The target is a sulfurtransferase from Deltaproteobacteria bacterium RIFOXYD12_FULL_57_12.

Target sequence: MNEWLELAGKRYELNCKGYLIDMSLWDEPLLSWFATQEQIQITSDHRQVIDFLRNYFSEKKGHPVVRMISTAMHEILGPDKGSVKYFHILFPGGIHQAFKVAGLPMQHSCC

Starting nanobody, numbered sequentially along the chain: EVQLVESGGGLVQAGGSLRLSCVASGITFGDDENAWYRQPPGNERDWVATIVGDETFVADSVKGRFTVSRDNAKNTLYLQMNSLEPEDTATYYCWDDPNQIWGQGTLVTVSS

Structure prediction before any mutation:
Amino acid sequence: MNEWLELAGKRYELNCKGYLIDMSLWDEPLLSWFATQEQIQITSDHRQVIDFLRNYFSEKKGHPVVRMISTAMHEILGPDKGSVKYFHILFPGGIHQAFKVAGLPMQHSCC
Amino acid sequence: EVQLVESGGGLVQAGGSLRLSCVASGITFGDDENAWYRQPPGNERDWVATIVGDETFVADSVKGRFTVSRDNAKNTLYLQMNSLEPEDTATYYCWDDPNQIWGQGTLVTVSS
Repeated sequence: MNEWLELAGKRYELNCKGYLIDMSLWDEPLLSWFATQEQIQITSDHRQVIDFLRNYFSEKKGHPVVRMISTAMHEILGPDKGSVKYFHILFPGGIHQAFKVAGLPMQHSCC
Repeated sequence: EVQLVESGGGLVQAGGSLRLSCVASGITFGDDENAWYRQPPGNERDWVATIVGDETFVADSVKGRFTVSRDNAKNTLYLQMNSLEPEDTATYYCWDDPNQIWGQGTLVTVSS
């Protein structure tokens, strides 16, 4: 069953696992709400990874694998930050946490 | 054709240990990410541990108690769980990142 979230007069539909249904509604208030729920402090590094995830999904219509993400982080953030280790520092809940916070659809919906 | 099959779950007393296995078929584990997640009853699936190449990472809640490993010769991912607590009760799932598939899960129940 889906849920409705209201932030600053705007409504967002989330699936039963908290994933955004309509990617086009993703915005700063929603990102801040996700970060609070996931206990993450959003930095510029987070934002760059999130932008990559959203652009990748918009173009490929699928979720990137961890190797694609770490490769992108290497190019975007530099060699010292282009690792799976740093990815887990940014997103301690793993790749699925990153997808949720980035407002991507749930990978294998089970709602 | 491609599947992951977890095993090793069961009922165990608090303080006990279990070793979970995840055997892959139709694919071969390599140097890419494999992970364990768990879903406590009535809750969301949470990340537990990841192995990529020879590096391992674990969630803070299980650090010092759980160890993930992979034996590519046996095409098997392992989770060694020590000092189990009742809050570790969950269905544990194997994840293969390159093929983006889940296993069926194995139930671990930790009683006090």

Every structure and outcome here is a computer prediction, with nothing measured at the bench.

## Candidate 1

The nanobody takes tyrosine in place of Asp32 in CDR1, plus serine in place of Trp95 and threonine in place of Asp97 in CDR3. It scores far below its parent, the starting design.

In the parent, Asp32 forms a salt bridge with target Arg67, and Trp95 rests against target His96. Asp97 touches the target's Val65 and Val66 and hydrogen-bonds to the latter's backbone. The candidate has no reliable docking arrangement, and any of the replacements could be responsible.

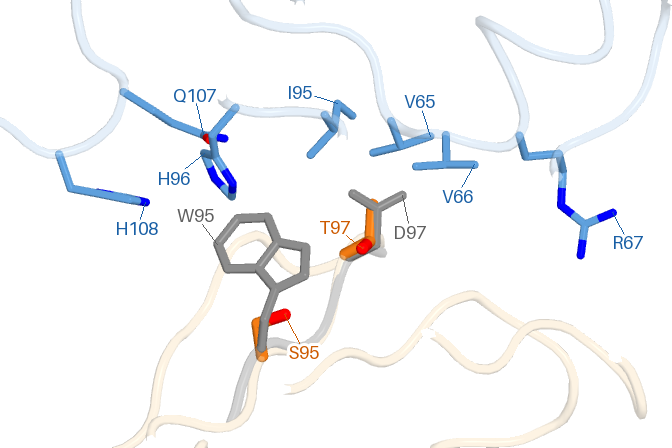
Threonine at 97 and serine at 95 on the parent's pose, with old side chains gray, new ones orange, and target residues such as Val65, Val66 and His96 blue. Dashes in these pictures mark polar contacts in a single prediction; a bond that most other predictions lack is treated as absent in the text.

## Candidate 2

Tyrosine in place of Asp32 now comes with tryptophan in place of Asp97 and leucine in place of Gln100, also in CDR3. Predicted binding is much weaker.

The parent's Gln100 lies against target Val65 and hydrogen-bonds with the target's Pro64, Gln107 and His108. Leucine has no polar side chain to offer, and both acids are gone too. The binder's position becomes uncertain.

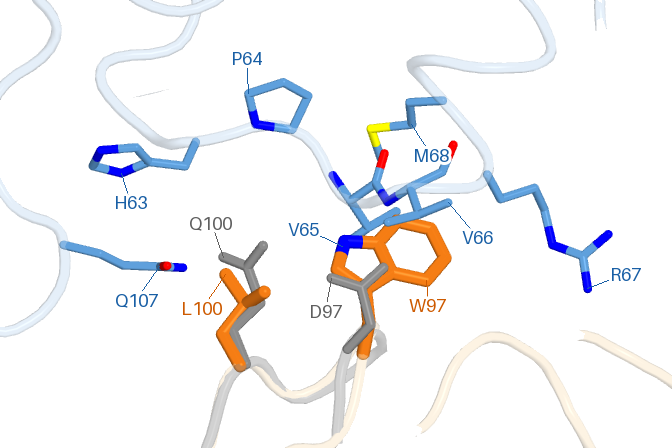
Tryptophan at 97 and leucine at 100 on the parent's pose, near target Pro64, Val65, Val66 and Gln107.

## Candidate 3

With aspartate in place of Glu33 in CDR1, methionine in place of Phe57 in CDR2 and glutamate in place of Asp97, the design is far inferior by the score.

Glu33 normally touches target Val66, while Phe57 covers target Val84 and Lys85. Charge is preserved, yet no dependable pose emerges, suggesting that reach or shape matters at one or more of these sites.

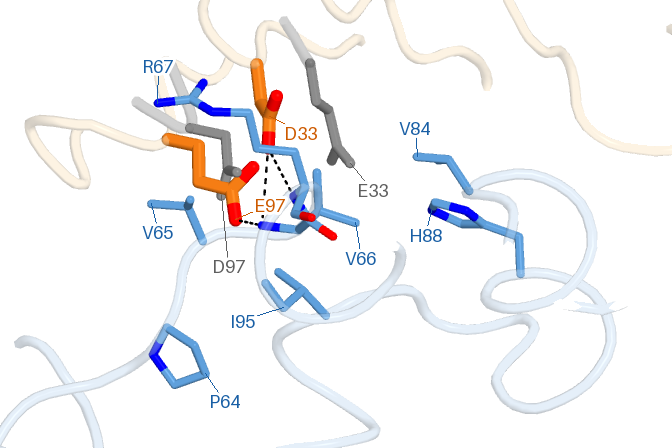
Glutamate at 97 and aspartate at 33, with target Val65, Val66, Arg67 and Val84.

## Candidate 4

Glycine in place of Asp32, on its own, is predicted to bind worse.

It removes the side chain that pairs with target Arg67, and the docking becomes doubtful. The lost charge pair is a likely cause, though glycine could also loosen CDR1.

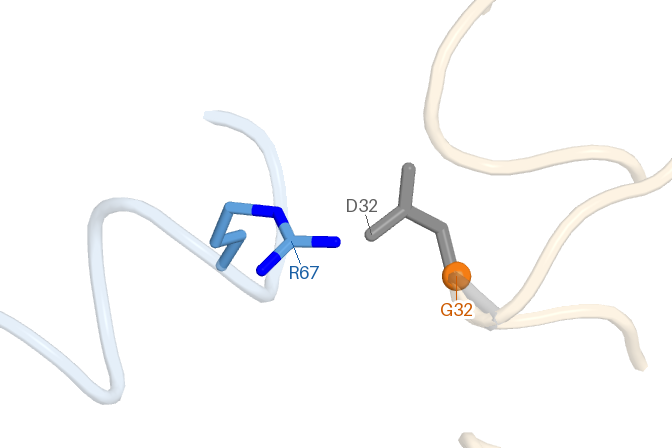
Glycine at 32 on the parent's pose, beside target Arg67.

## Candidate 5

Aspartate in place of Gly53, in CDR2, scores far above the parent.

Glycine had no lasting contact with the target. The aspartate forms a salt bridge with target Arg67, and the backbone of binder Asp31 gains a hydrogen bond to the same residue. An arginine can engage several oxygen atoms at once, which probably explains the benefit. This becomes the parent.

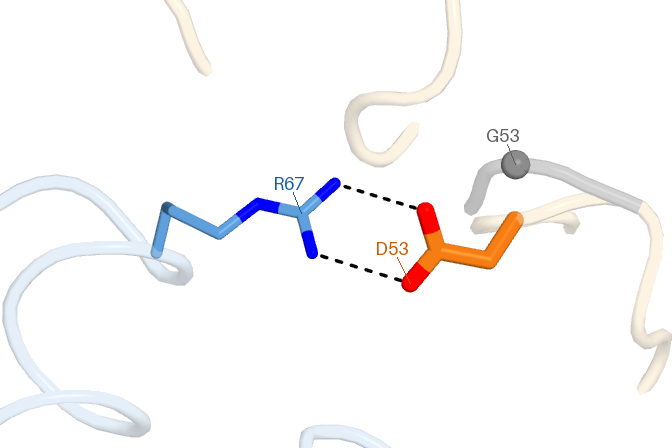
Aspartate at 53 beside target Arg67.

## Candidate 6

Isoleucine in place of Glu33 joins two CDR3 replacements, aspartate in place of Pro98 and glutamate in place of Gln100. The result is expected to be a much stronger binder.

Glu33 touched target Val66 and hydrogen-bonded to target His88. Ile33 instead nestles against the target's Val66, Arg67 and Val84, a plausible home for a hydrophobic side chain. Pro98 only grazed target Val65, whereas Asp98 makes a salt bridge with target Arg67. Glu100 stays against that valine but gives up the glutamine's hydrogen bonds.

The pose shifts too. Binder Asp32 and Asp53 lose their bridges to target Arg67. In the framework, Tyr37 trades its hydrogen bond with target His96 for close packing, while Asn43 and Glu44 gain hydrogen bonds to target Lys17 and Tyr19, respectively. Credit cannot be divided among the replacements, and all three pass into the new parent.

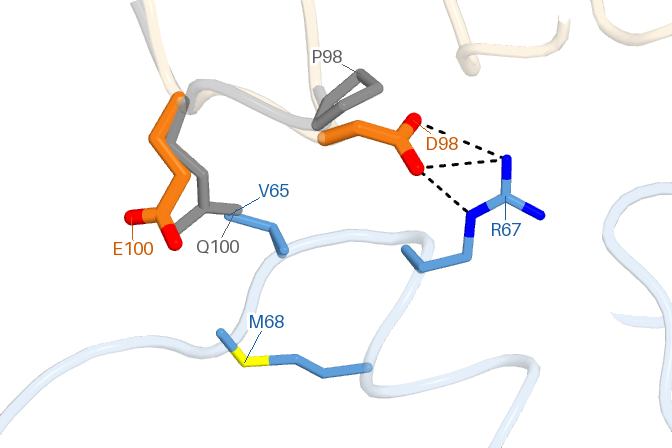
Glutamate at 100 and aspartate at 98, with the old binder overlaid on the new pose, near target Val65, Arg67 and Met68.

## Candidate 7

Glycine in place of Asp54, in CDR2, leaves predicted binding about the same.

Neither residue makes a persistent contact with the target, so this acid appears dispensable. The parent is kept.

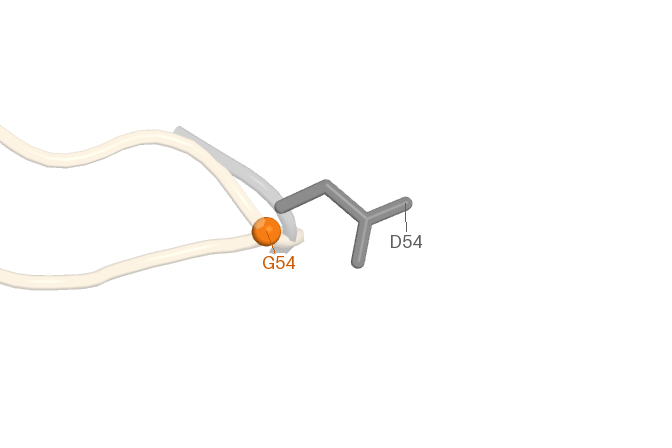
Glycine at 54, with no target residue close enough to draw.

## Candidate 8

Asparagine in place of Asp97 is predicted to bind far worse.

In this parent, Asp97 sits against the target's Val65 and Val66 and hydrogen-bonds to the backbone of target Val66 and Arg67. Asparagine is nearly the same shape, but it is neutral and exchanges an accepting oxygen for a donating NH2. With no credible pose left, the inference is that this stretch of backbone needs the carboxylate.

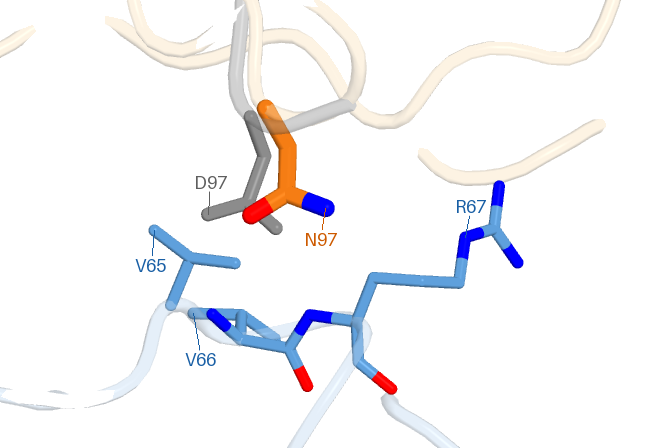
Asparagine at 97 on the parent's pose, near target Val65, Val66 and Arg67.

## Candidate 9

With serine in place of Asp97, predicted binding is much weaker.

Serine can form hydrogen bonds, but it is shorter and uncharged, and the complex cannot be placed reliably. Polarity alone seems insufficient to hold the target backbone.

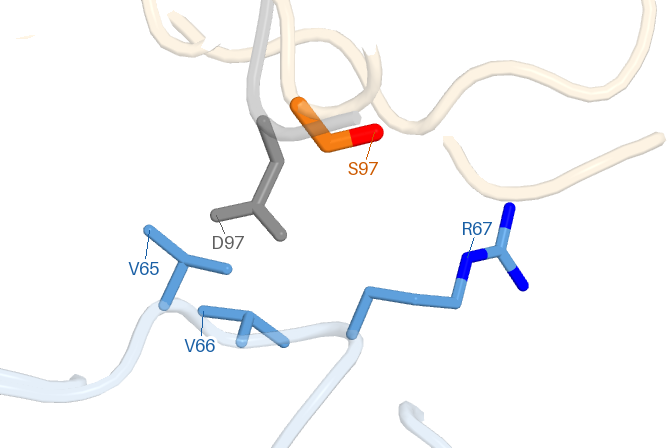
Serine at 97 on the parent's pose, near target Val65, Val66 and Arg67.

## Candidate 10

This design has glutamate in place of Thr50 in CDR2, glycine in place of Asp98 and tryptophan in place of Glu100. It scores far below the parent.

A charge arrives where Thr50 met target His88, the acid that paired with target Arg67 disappears, and a bulky ring replaces the glutamate beside target Val65. Each could hurt, and the unresolved docking does not separate them.

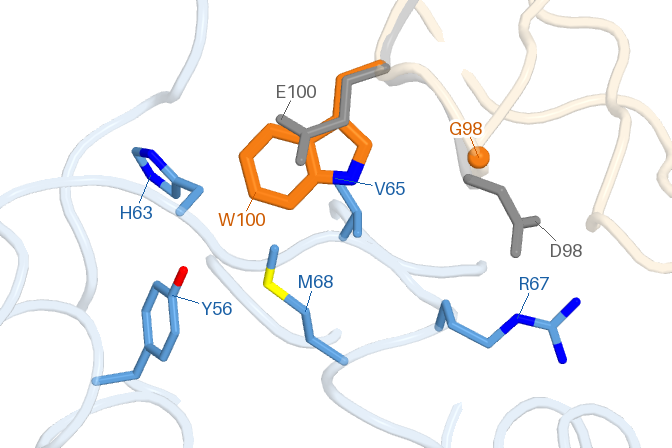
Tryptophan at 100 and glycine at 98 on the parent's pose, near target His63, Val65 and Arg67.

## Candidate 11

Glutamate in place of Asp32, leucine in place of Ile33 and tryptophan in place of Phe57 make a design that is greatly inferior by the score.

Asp32 now only brushes target Arg67, but Ile33 and Phe57 both press on target Val84, with Phe57 also reaching target Lys85 and His88. Different branching or a larger ring may spoil that fit, though there is no trustworthy pose to confirm it.

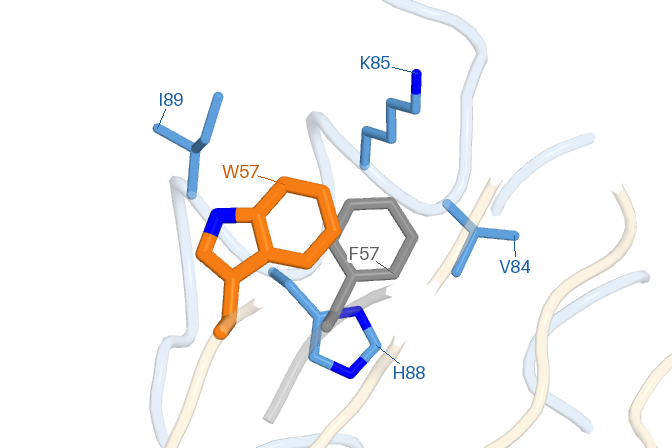
Tryptophan at 57, with target Val84, Lys85, His88 and Ile89.

## Candidate 12

Asparagine in place of Phe57 is expected to give a much weaker binder.

A small polar amide offers little of the nonpolar surface that the ring lays across the target's Val84, Lys85 and His88. The binder no longer docks convincingly, and this lone replacement suggests that the ring's packing matters.

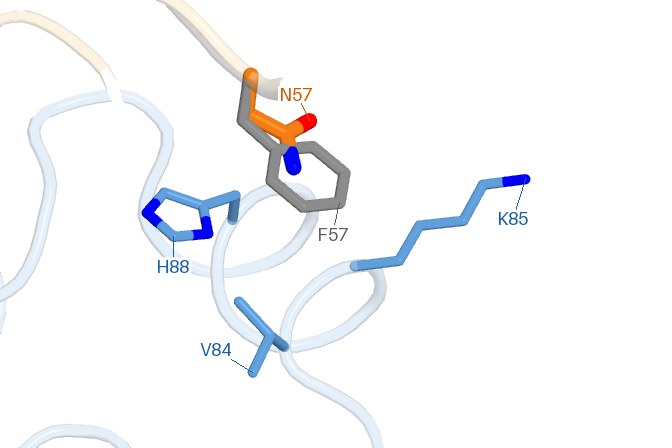
Asparagine at 57 on the parent's pose, near target Val84, Lys85 and His88.

## Candidate 13

Aspartate in place of Ile33, arginine in place of Asn99 in CDR3 and methionine in place of Glu100 together score far below the parent.

Asp33 keeps touching target Val66 and forms a salt bridge with target Arg67, but loses target Val84. Position 99 stays out of steady contact, and Met100 trades packing on target Val65 for a hydrogen bond from its backbone to target His108. The pose moves, and binder Asn43 and Glu44 let go of target Lys17 and Tyr19. A new salt bridge apparently need not repay losses elsewhere.

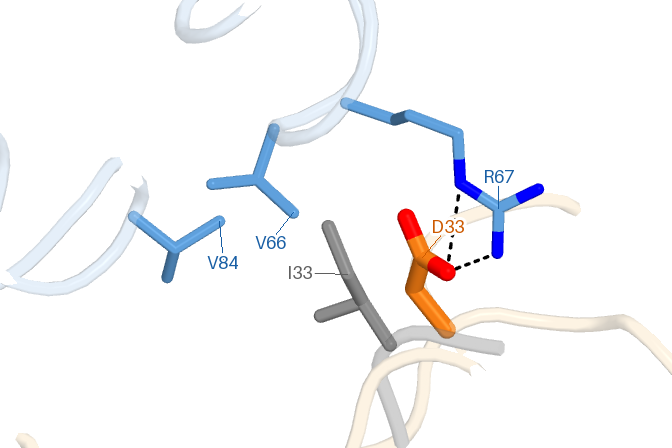
Aspartate at 33, with target Val66, Arg67 and Val84.

## Candidate 14

Here CDR2 has leucine in place of Phe57 and valine in place of Ala59, and CDR3 has asparagine in place of Asp98. Predicted binding is far weaker.

Leucine lacks the flat ring that covered target Val84, valine adds bulk where alanine skimmed target Pro92, and asparagine cannot form a salt bridge with target Arg67. The docking is too uncertain to show which matters most.

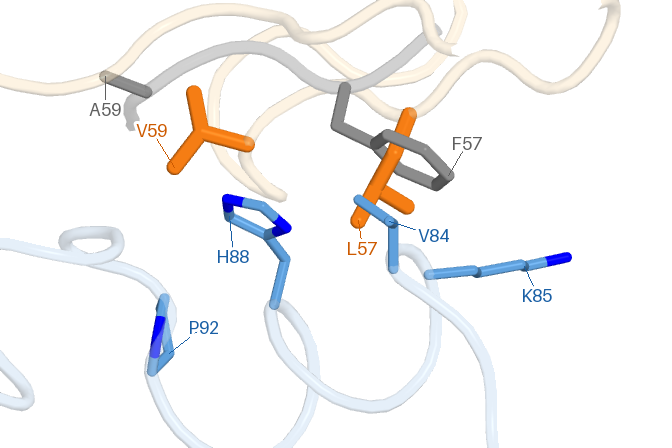
Leucine at 57 and valine at 59, with target Val84, Lys85, His88 and Pro92.

## Candidate 15

With glutamine in place of Asp31 in CDR1, valine in place of Ile33 and threonine in place of Val52 in CDR2, the nanobody is predicted to bind much worse.

Asp31 holds target Arg67 through its own backbone, which glutamine could in principle also do. The other replacements shrink one neighbor of target Val84 and make another more polar. Thinner hydrophobic cover is a possible explanation, but no firm pose is available.

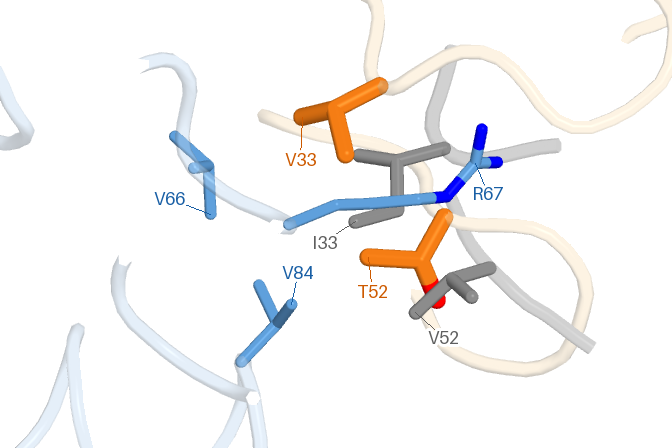
Valine at 33 and threonine at 52, with target Val66, Arg67 and Val84.

## Candidate 16

Leucine in place of Phe57, tyrosine in place of Trp95 and leucine in place of Asp97 prove far inferior by the score.

Trp95 lies against target Val65 in this parent, and the candidate finds no clear position. Leucine at 97 cannot make the aspartate's bonds to the target backbone, which might be enough to explain the drop, given candidates 8 and 9.

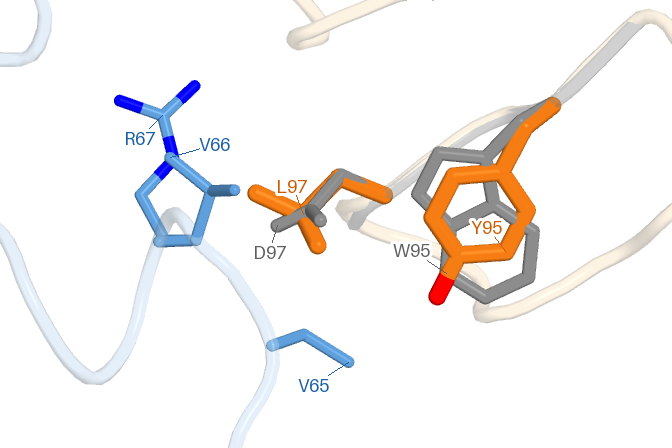
Leucine at 97 and tyrosine at 95 on the parent's pose, near target Val65, Val66 and Arg67.

## Candidate 17

This design carries tryptophan in place of Asp31, histidine in place of Ile33 and histidine in place of Thr50. It is expected to be a far weaker binder.

All three introduce rings where smaller side chains sat, near the target's Arg67, Val66 and His88. Crowding is plausible, although the ambiguous docking leaves that a guess.

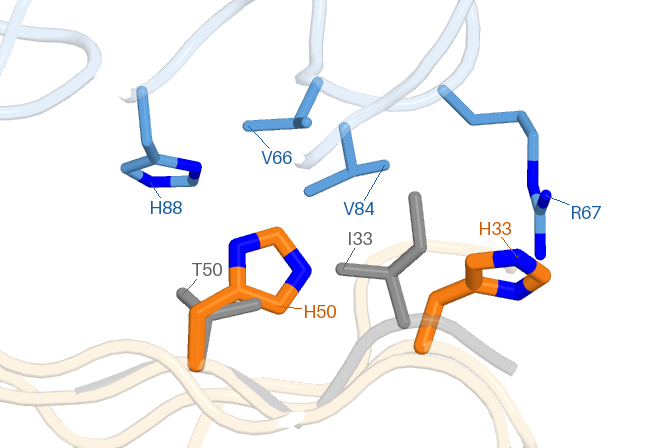
Histidines at 33 and 50 on the parent's pose, near target Val66, Arg67, Val84 and His88.

## Candidate 18

Tyrosine in place of Ile33 and threonine in place of Asn34 in CDR1, with arginine in place of Glu55 in CDR2, score far below the parent.

Tyrosine may be too large for the space between target Val66 and Val84. Asn34 had no regular target contact, while Glu55 lightly touched target Lys85, which could repel an arginine. Without a settled pose, neither idea can be checked.

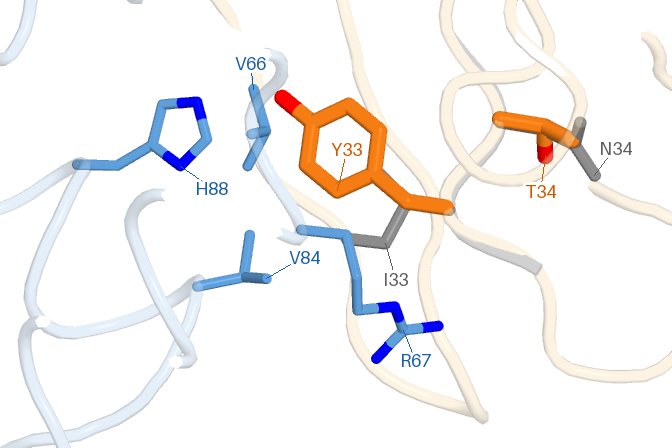
Tyrosine at 33 and threonine at 34 on the parent's pose, near target Val66, Arg67, Val84 and His88.

## Candidate 19

With tyrosine in place of Val58 in CDR2, asparagine in place of Trp95 and histidine in place of Asn99, predicted binding is stronger.

Positions 58 and 99 have no stable target contact before or after, and Asn95 gives up the tryptophan's contact with target Val65. The gains appear in the framework, where Glu44 forms a salt bridge with target Lys100, and Arg45 and Trp102 settle against target His108. Meanwhile, binder Glu44 leaves target Met106, and binder Thr50 and Phe57 leave target His88. The effect seems indirect, since the replaced residues' own contacts do not explain it. All three are kept.

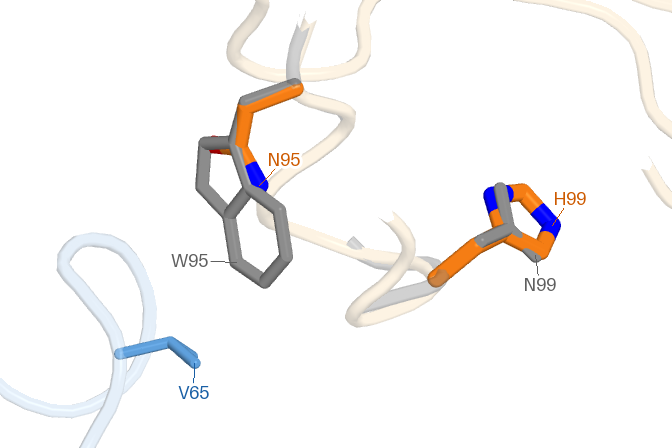
Asparagine at 95 and histidine at 99, with target Val65.

## What the target wants

Candidate 19 is the best design overall, combining the replacements from candidates 5, 6 and 19. It scores far above the starting nanobody and has a confidently predicted interface.

Final sequence: EVQLVESGGGLVQAGGSLRLSCVASGITFGDDINAWYRQPPGNERDWVATIVDDETFYADSVKGRFTVSRDNAKNTLYLQMNSLEPEDTATYYCNDDDHEIWGQGTLVTVSS

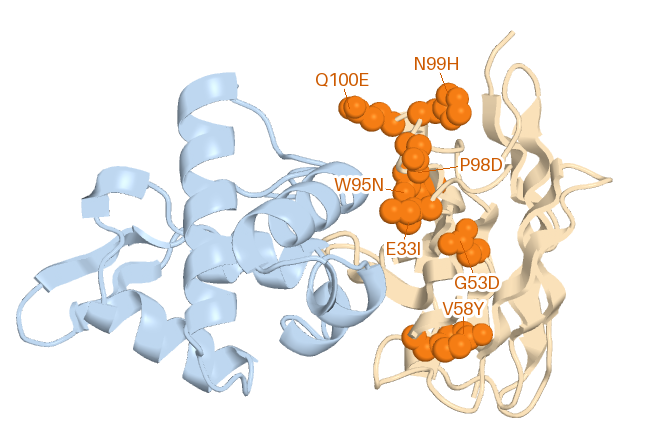
The final complex, with the target pale blue, the binder pale orange and side chains that differ from the start as orange spheres.

The predictions favor aspartate at binder position 97, bonded to the backbone of target Val66 and Arg67. Even asparagine is a poor substitute. They also favor an acid within reach of the target Arg67 side chain, a role played by Asp32, Asp53 and finally Asp98.

Around target Val84, the preferred binder side chains are hydrophobic: Ile33, Val52 and Phe57. Only Phe57 is tested alone, so the case for the other two is less direct.

The framework supplies much of the remaining modelled interface. Its Trp47 covers the target's His88, Gly93 and Gly94, Tyr37 meets target Ile95 and His96, and Arg45 and Trp102 lie against target His108. On the polar side, binder Asn43 bonds to target Lys17, and binder Glu44 to target Tyr19 and Lys100.

Binder position 54 tolerates glycine, and 58, 95 and 99 can change together. The predictions argue against replacing Asp97, putting a small polar residue at 57, or chasing an extra salt bridge at the expense of existing packing.